# Mutating a minibinder against an RloB domain-containing protein

The target was an RloB domain-containing protein.

Target sequence: MAKKKRVLKESLIFVGEGEAEKAFLLHLKSIYGVGNPKVTPKSAGGKGPNNVIGDALGTLACSGCSKVAALLDTDLPWPVGLTKTAKQKKIPLIGSTPCLEGLLLDILGIKKPASSSACKKLLHLKLSGRETCKESYAEAFSEEVLDQARTKVPELDGIINIIQGK

Starting minibinder sequence: DNSWRFDPKSTVRDAAGNTYYTFKRRLADGRYEAMVVRVTKDGKVNSNYLRAILDADGRVISHTPASPQ

Co-folded model of the target and the binder:
């Protein structure tokens, strides 16, 4: 009766740069998660792309059977060596431009400001609560909104495909 | 035995010259704890870079954020 099959139940750790990314990934998991892979959103605790990619590599190192992906901002350059190694290790790196809130504005179809701070100000007005709480995303980022947006926002489509094991 | 054991097959090296060594220990409930030690190109050691709890199959259940140095 043991299916080989514990292998069939893949595990994926989705590393977000900070708590807002984790919260958004938890929201997406609640809509698109299929149970296999078992998706666990995590926060790298901020501190830029070097830290996020390092967290992803360390996470991969400690788990023999989990896959890892990362969601991180593009407003700072990604370290070439760590990025190359993540690619070699099959860790998808999804970039949000200039930051998570810019990606979220793209999803809503709202013209985004150039700066990360302006994106955050504008996007946070659209949430029903704190950006670190997954429930804050439910009203504005419904399944219908996300299904439509993913046809035009390739980063969103990439995140959802990763959550679904595609 | 609940001692930390080095898991050499888990070693990861990146192109910036960092090496990630994993130590694991079995917990009383049959789960595992993993501790990742990061050594930079110039030899700087972070002996508690990242911690994780793994299930019996080795899947990450929980994980602390990386502790950059």
């Amino acid at each position: 009766m043991a299916k080989k099959k514990r292998v069939l139940k893949e595990s994926l750790i989705f590393v977000g740069e900070g708590e807002a990314e984790k919260a958004f990934l938890l929201h997406l998991k609640s809509i698109y998660g299929v149970g296999n892979p078992k998706v666990t959103p995590k926060s790298a605790g901020g501190k830029g792309p070097n830290n996020v990619i390092g967290d992803a590599l360390g996470t991969l190192a400690c788990s023999g059977c989990s896959k890892v992906a990362a969601l991180l901002d593009t407003d700072l350059p990604w370290p070439v060596g760590l990025t190359k190694t993540a690619k070699q290790k099959k860790i998808p790196l999804i970039g949000s431009t200039p930051c998570l809130e810019g990606l979220l504005l793209d999803i809503l179809g709202i013209k985004k400001p150039a700066s990360s701070s302006a994106c955050k100000k504008l996007l946070h007005l659209k949430l029903s609560g704190r950006e670190t709480c997954k429930e804050s995303y439910a009203e504005a980022f419904s399944e219908e909104v996300l299904d439509q947006a993913r046809t035009k926002v390739p980063e969103l489509d990439g995140i959802i495909n990763i959550i679904q094991g595609k | 035995d609940n001692s930390w054991r080095f898991d050499p097959k888990s070693t990861v090296r990146d192109a910036a010259g960092n090496t990630y060594y994993t130590f694991k220990r079995r917990l009383a409930d049959g789960r595992y704890e993993a501790m990742v030690v990061r050594v930079t190109k110039d030899g700087k050691v972070n002996s508690n870079y990242l911690r994780a709890i793994l299930d019996a199959d080795g899947r990450v259940i929980s994980h602390t954020p990386a502790s950059p140095q």

All structures and binding outcomes here are computational estimates, and none has been measured.

## L50F

The starting sequence served as the first working design. Its L50, on strand 4, lay against G58 in a target helix and was changed to phenylalanine. Predicted affinity for the target decreased, and leucine stayed. The mutant could not be placed on the target with confidence. A helical glycine leaves a shallow patch of exposed backbone, and a rigid ring probably fitted there less easily than leucine.

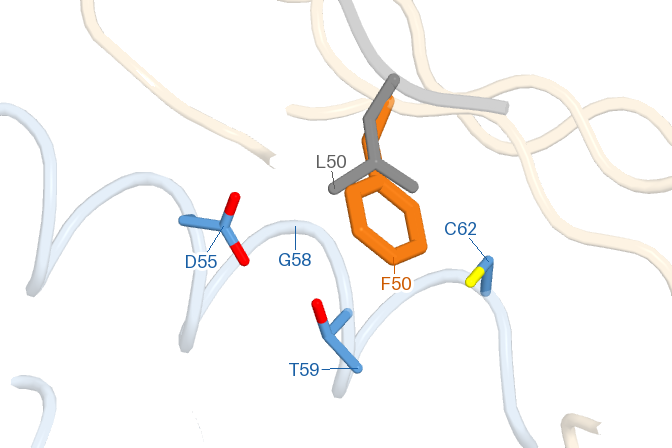
L50F overlaid on the earlier pose, with the old side chain in gray, the new one in orange, and target D55, G58, T59 and C62 in blue. Dashes in these pictures mark polar contacts in a single prediction; only those that persist from model to model count as bonds in the text.

## L54M

Further along strand 4, binder L54 only grazed target C62. Replacing it with methionine was a predicted setback, so the working design stood. No reliable binding mode emerged for the mutant. So marginal a contact does not explain the loss, although leucine may have helped to hold the binder's own sheet in shape.

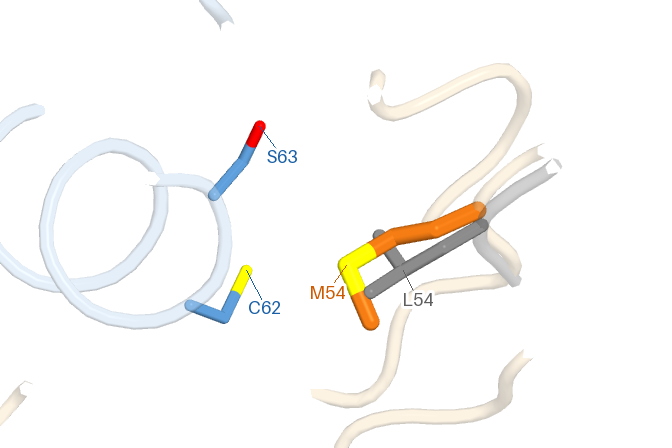
L54M beside target C62 and S63.

## A15L

Binder A15, in the loop after strand 1, touched target G81 and hydrogen-bonded through its backbone to target T85. The A15L variant gained a great deal of predicted affinity and became the working design. Leucine kept both interactions and also reached target K84, while the neighbouring binder A16 settled against target L82. The longer side chain probably covered the exposed helix surface at the glycine and met the aliphatic stem of the lysine, burying more nonpolar area without disturbing the hydrogen bond.

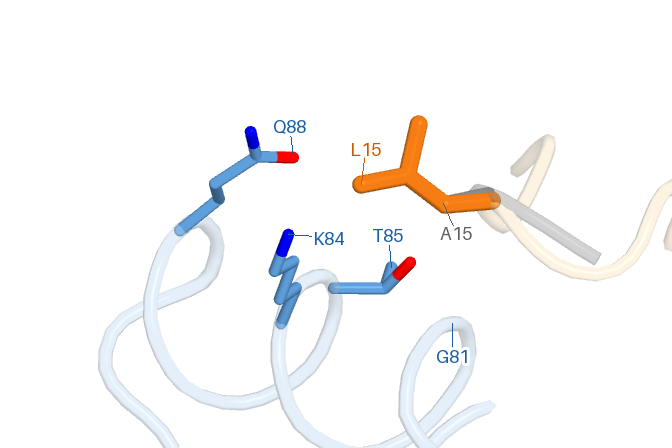
A15L with target G81, K84, T85 and Q88.

## L50Y

Binder L50, still resting on target G58, was next changed to tyrosine. In predicted binding, the advantage went to the working design by a wide margin. This mutant had no convincing bound arrangement. With phenylalanine and tyrosine both disfavoured, the likely trouble was the bulk and flat shape of the ring, for which a hydroxyl offered no remedy.

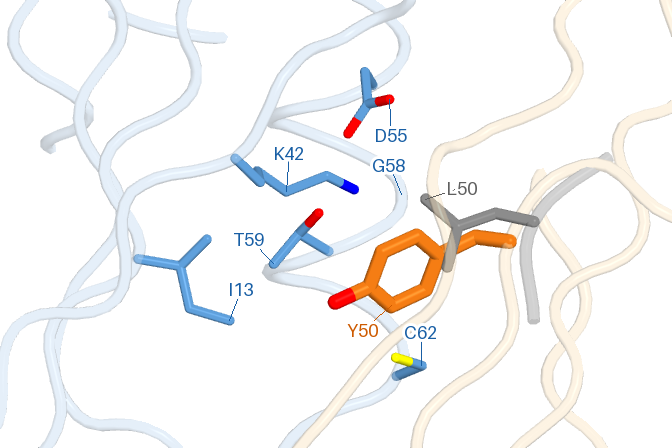
L50Y among target I13, K42, D55, G58, T59 and C62.

## L15S

Serine replaced binder L15, which had lain across target G81 and K84 with its backbone bonded to T85. Modelled affinity fell sharply relative to the working design, and leucine was retained. The position of the mutant on the target was uncertain. Serine has the same backbone to offer, so the loss more plausibly came from putting a small polar group where a nonpolar one had covered the helix.

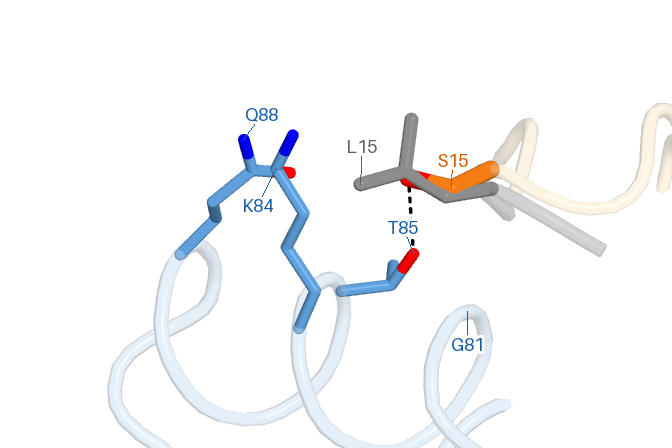
L15S alongside target G81, K84, T85 and Q88.

## V36A

Binder V36, on strand 3, contacted target G58 in the working design and was trimmed to alanine. The prediction amounted to a large setback, and the mutation was dropped. There was no trustworthy complex to inspect. Because glycine has no side chain, the binder must supply the volume that closes the gap, and alanine was probably too short to do so.

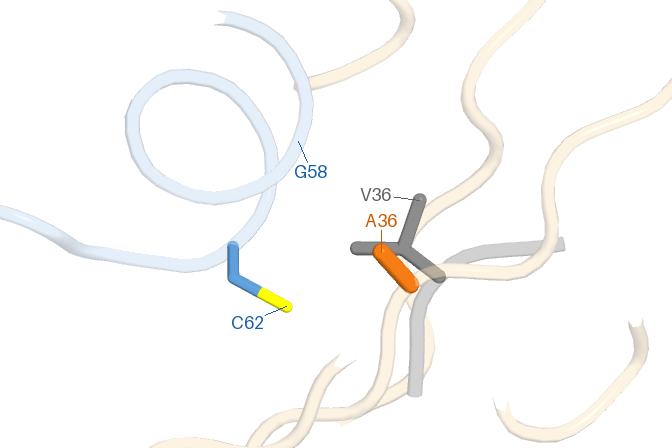
V36A opposite target G58 and C62.

## Y20S

On strand 2, binder Y20 leaned on target L57 and was changed to serine. This variant lost much of its predicted affinity, so tyrosine stayed. The mutant found no well-defined position on the target. An aromatic ring against a leucine makes a broad hydrophobic contact, which serine presumably had neither the reach nor the character to replace.

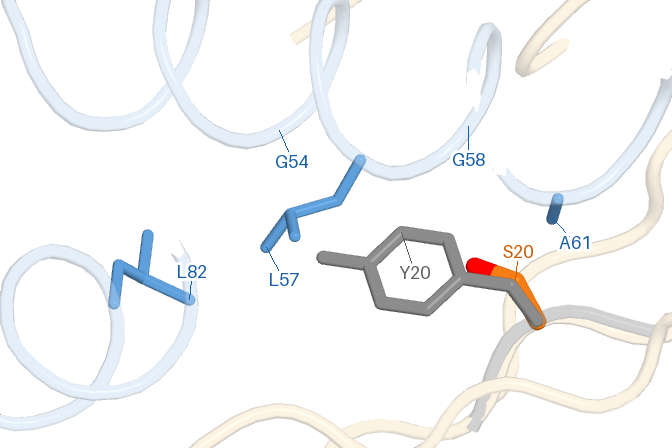
Y20S overlaid on the earlier pose, with target G54, L57, G58, A61 and L82.

## D57V

Binder D57, a loop residue that just brushed target C65, was changed to valine. Against the working design, predicted binding was roughly a tie, and the mutation was not adopted. Valine made the same glancing contact. Exchanging a charge for a branched hydrocarbon to so little effect suggested that this side chain lay largely outside the interface.

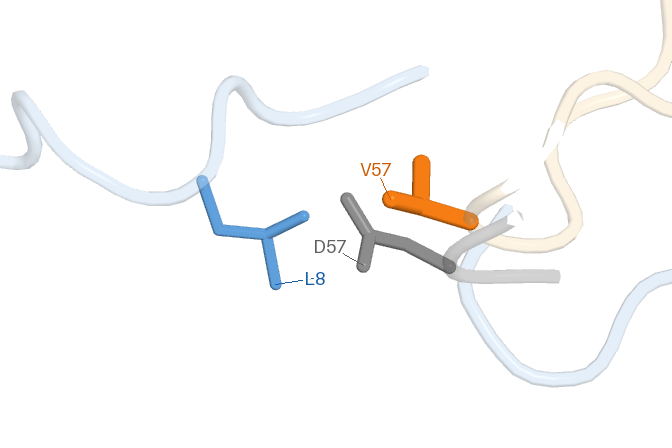
D57V shown with target L8.

## A16E

Glutamate replaced binder A16, the loop residue that sat against target L82. Computed affinity increased, and A16E joined A15L in the working design. The glutamate kept the contact with target L82, added one with G81, and hydrogen-bonded to the G81 backbone. These target residues lie at the start of a helix, where backbone NH groups lack their usual partners. A carboxylate suits such a site, so capping of the helix is a plausible reason for the gain.

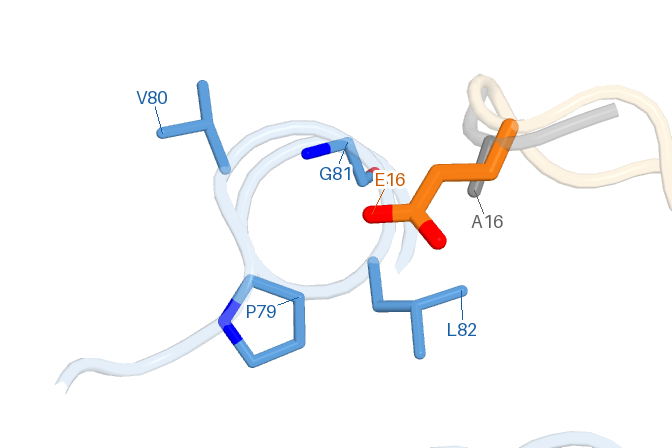
A16E with target P79, V80, G81 and L82.

## Y49N

Binder Y49, on strand 4, rested on target G54 and hydrogen-bonded to its backbone. Shortening it to asparagine was predicted to be a neutral change, and the working design kept tyrosine.

Asparagine made no persistent contact with the target, and the interface shifted around it. Binder E16, Y20 and A34 picked up target P79, G54 and C62, respectively. Meanwhile, the hydrogen bonds from binder T22 to target A61 and from binder A66 to target D55 disappeared, as did the contact of binder P65 with target A44. The gains may have roughly offset the losses.

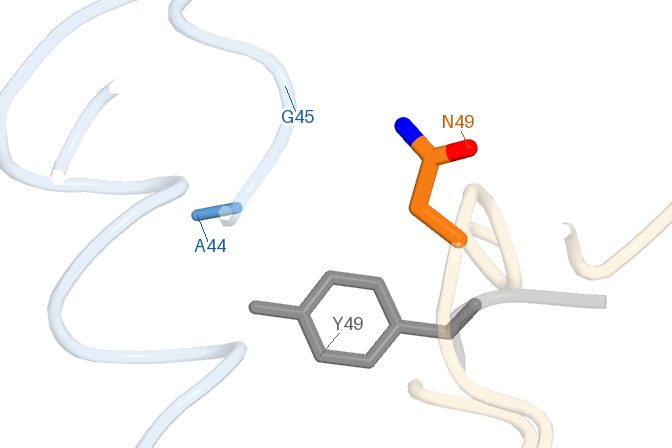
Y49N with the earlier binder overlaid on the new pose, showing target A44 and G45.

## P65A

Binder P65, on strand 5, met A44 in a target loop and was changed to alanine. The variant kept about the same predicted affinity and was not carried forward. Alanine touched the same target residue, which suggested that a small nonpolar side chain was enough here and that the rigidity of the proline ring contributed little.

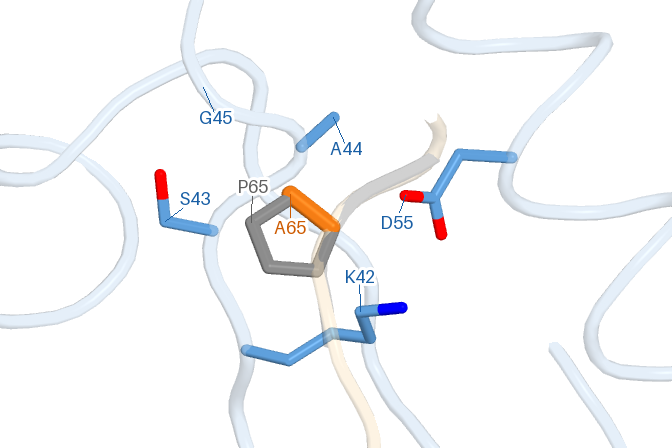
P65A near target K42, S43, A44, G45 and D55.

## E16Y

Tyrosine replaced binder E16, which contacted target G81 and L82 and hydrogen-bonded to the G81 backbone. The comparison of predicted binding strongly favoured the working design, which kept glutamate.

Tyrosine nevertheless touched target P79, G81 and L82 and hydrogen-bonded to the backbones of V80 and G81, although binder V36 lost its contact with target G58. The local contacts do not explain the drop. Possibly the negative charge mattered at the start of the helix, or the larger ring levered the binder's sheet out of position.

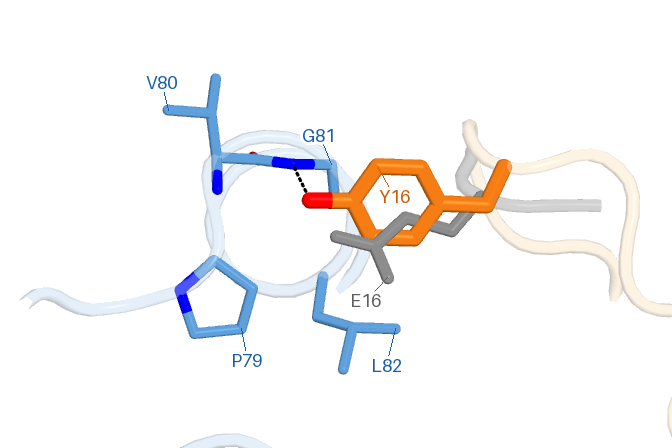
E16Y with target P79, V80, G81 and L82.

## A34G

Binder A34, on strand 3, made only faint contact with target C62 and was reduced to glycine. Predicted affinity was maintained, and the working design remained as it was. Glycine was similarly marginal. Binder L50 gained a contact with target C62 as binder T22 lost one, and binder R59 reached target C65. The methyl group appeared dispensable, perhaps because its neighbours could share out the packing around the cysteine.

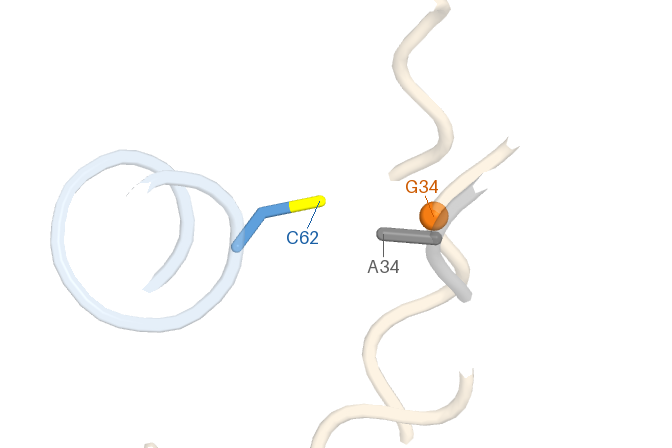
A34G beside target C62.

## H63A

Binder H63, on strand 5, was changed to alanine. In the starting complex it had hydrogen-bonded to target D55 and T59, but in the working design it only lay against target K42. The result was a predicted improvement, and H63A was carried forward with A15L and A16E.

Alanine still touched target K42, while binder A34 gained a contact with target C62 and binder R59 with target C65. Removing a bulky polar ring that no longer made hydrogen bonds to the target may have let the sheet sit closer.

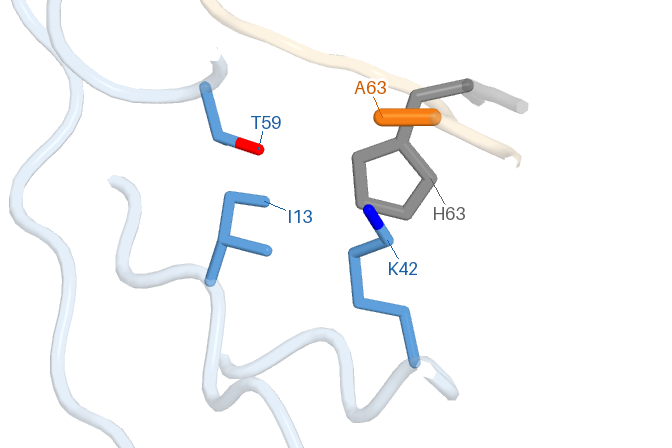
H63A with target I13, K42 and T59.

## L15Q

Binder L15, with its side chain on target G81 and K84 and its backbone bonded to T85, was changed to glutamine. The variant suffered a large loss of predicted affinity and was set aside. Its binding mode could not be established. Glutamine has the length that serine lacked, so reach alone was apparently insufficient. Taken together, alanine, serine, glutamine and leucine pointed to a need for both size and nonpolar character.

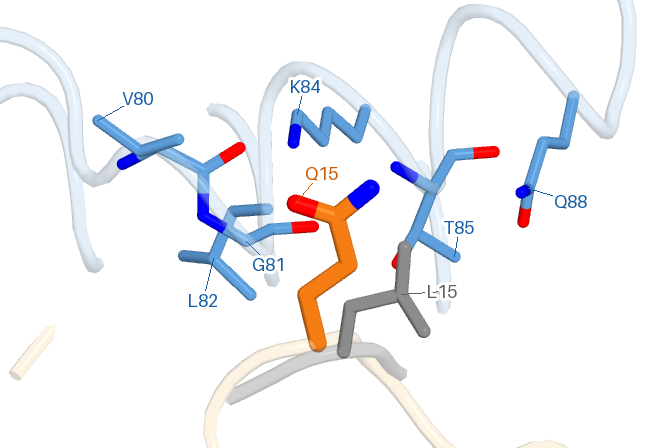
L15Q overlaid on the earlier pose, with target V80, G81, L82, K84, T85 and Q88.

## Y20R

Arginine replaced binder Y20, which by now touched both G54 and L57 of the target. The working design held a large advantage in modelled binding and was kept. No dependable complex was predicted for the mutant. Arginine is long enough to span the site, but it probably brought a charge onto a largely nonpolar surface. As with serine, loss of the aromatic packing was a likely cause.

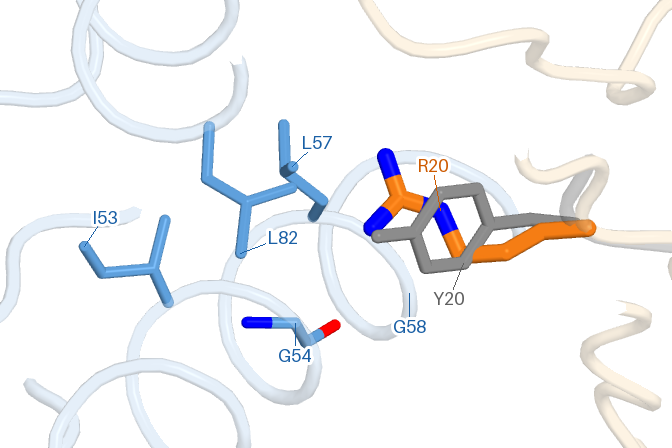
Y20R overlaid on the earlier pose, with target I53, G54, L57, G58 and L82.

## D14F

Binder D14, on strand 1, was tucked against target L82 and T85 and was changed to phenylalanine. Expected affinity decreased steeply, and aspartate stayed. The prediction left the mutant's placement unresolved. Although a nearby leucine might seem to invite a hydrophobic partner, there may have been no room for a ring. Aspartate also often stabilizes tight turns, and here it may have shaped the loop carrying binder L15 and E16.

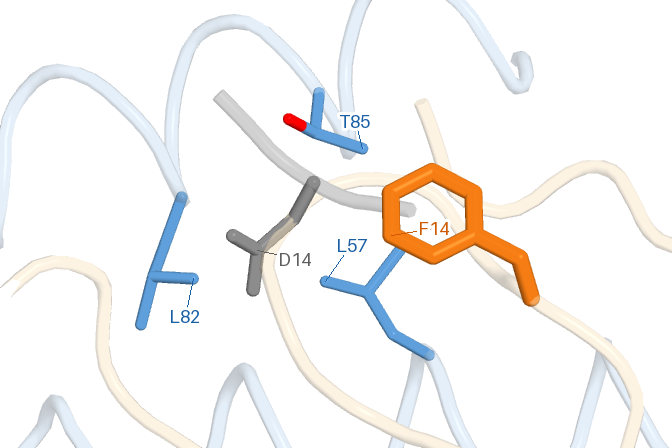
D14F overlaid on the earlier pose, with target L57, L82 and T85.

## The final design

The best design carried A15L, A16E and H63A. Its predicted binding was far better than that of the starting minibinder, and its interface was modelled with confidence.

Final sequence: DNSWRFDPKSTVRDLEGNTYYTFKRRLADGRYEAMVVRVTKDGKVNSNYLRAILDADGRVISATPASPQ

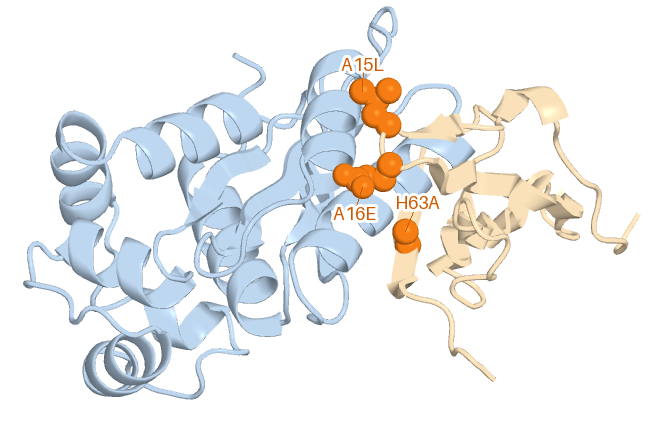
The whole final complex, with the target in pale blue, the binder in pale orange, and the side chains introduced by A15L, A16E and H63A as orange spheres.

## What this target wants from a binder

At the target helix beginning at V80, the predictions favoured a binder loop with leucine at 15, covering target G81 and K84, and glutamate at 16, meeting the exposed backbone. Aspartate at binder 14 was much preferred to phenylalanine. Polar residues at 15 fared badly, as did tyrosine at 16 despite its plentiful contacts.

Over the target helix bearing G54, L57, G58 and C62, they favoured closely sized hydrophobic side chains on the binder's sheet: tyrosine at 20, valine at 36 and leucine at 50. The changes to avoid were a small polar or positively charged residue at 20, a smaller one at 36, an aromatic ring at 50 and, for less clear reasons, methionine at 54.

Opposite target K42, alanine was preferred to histidine at binder 63. Binder G58, R59 and V60 hydrogen-bonded to target loops around K9 and S63 to S66, but were never varied. The substitutions tried at binder 34, 49, 57 and 65 left predicted binding about the same, making these the likeliest places to tolerate change.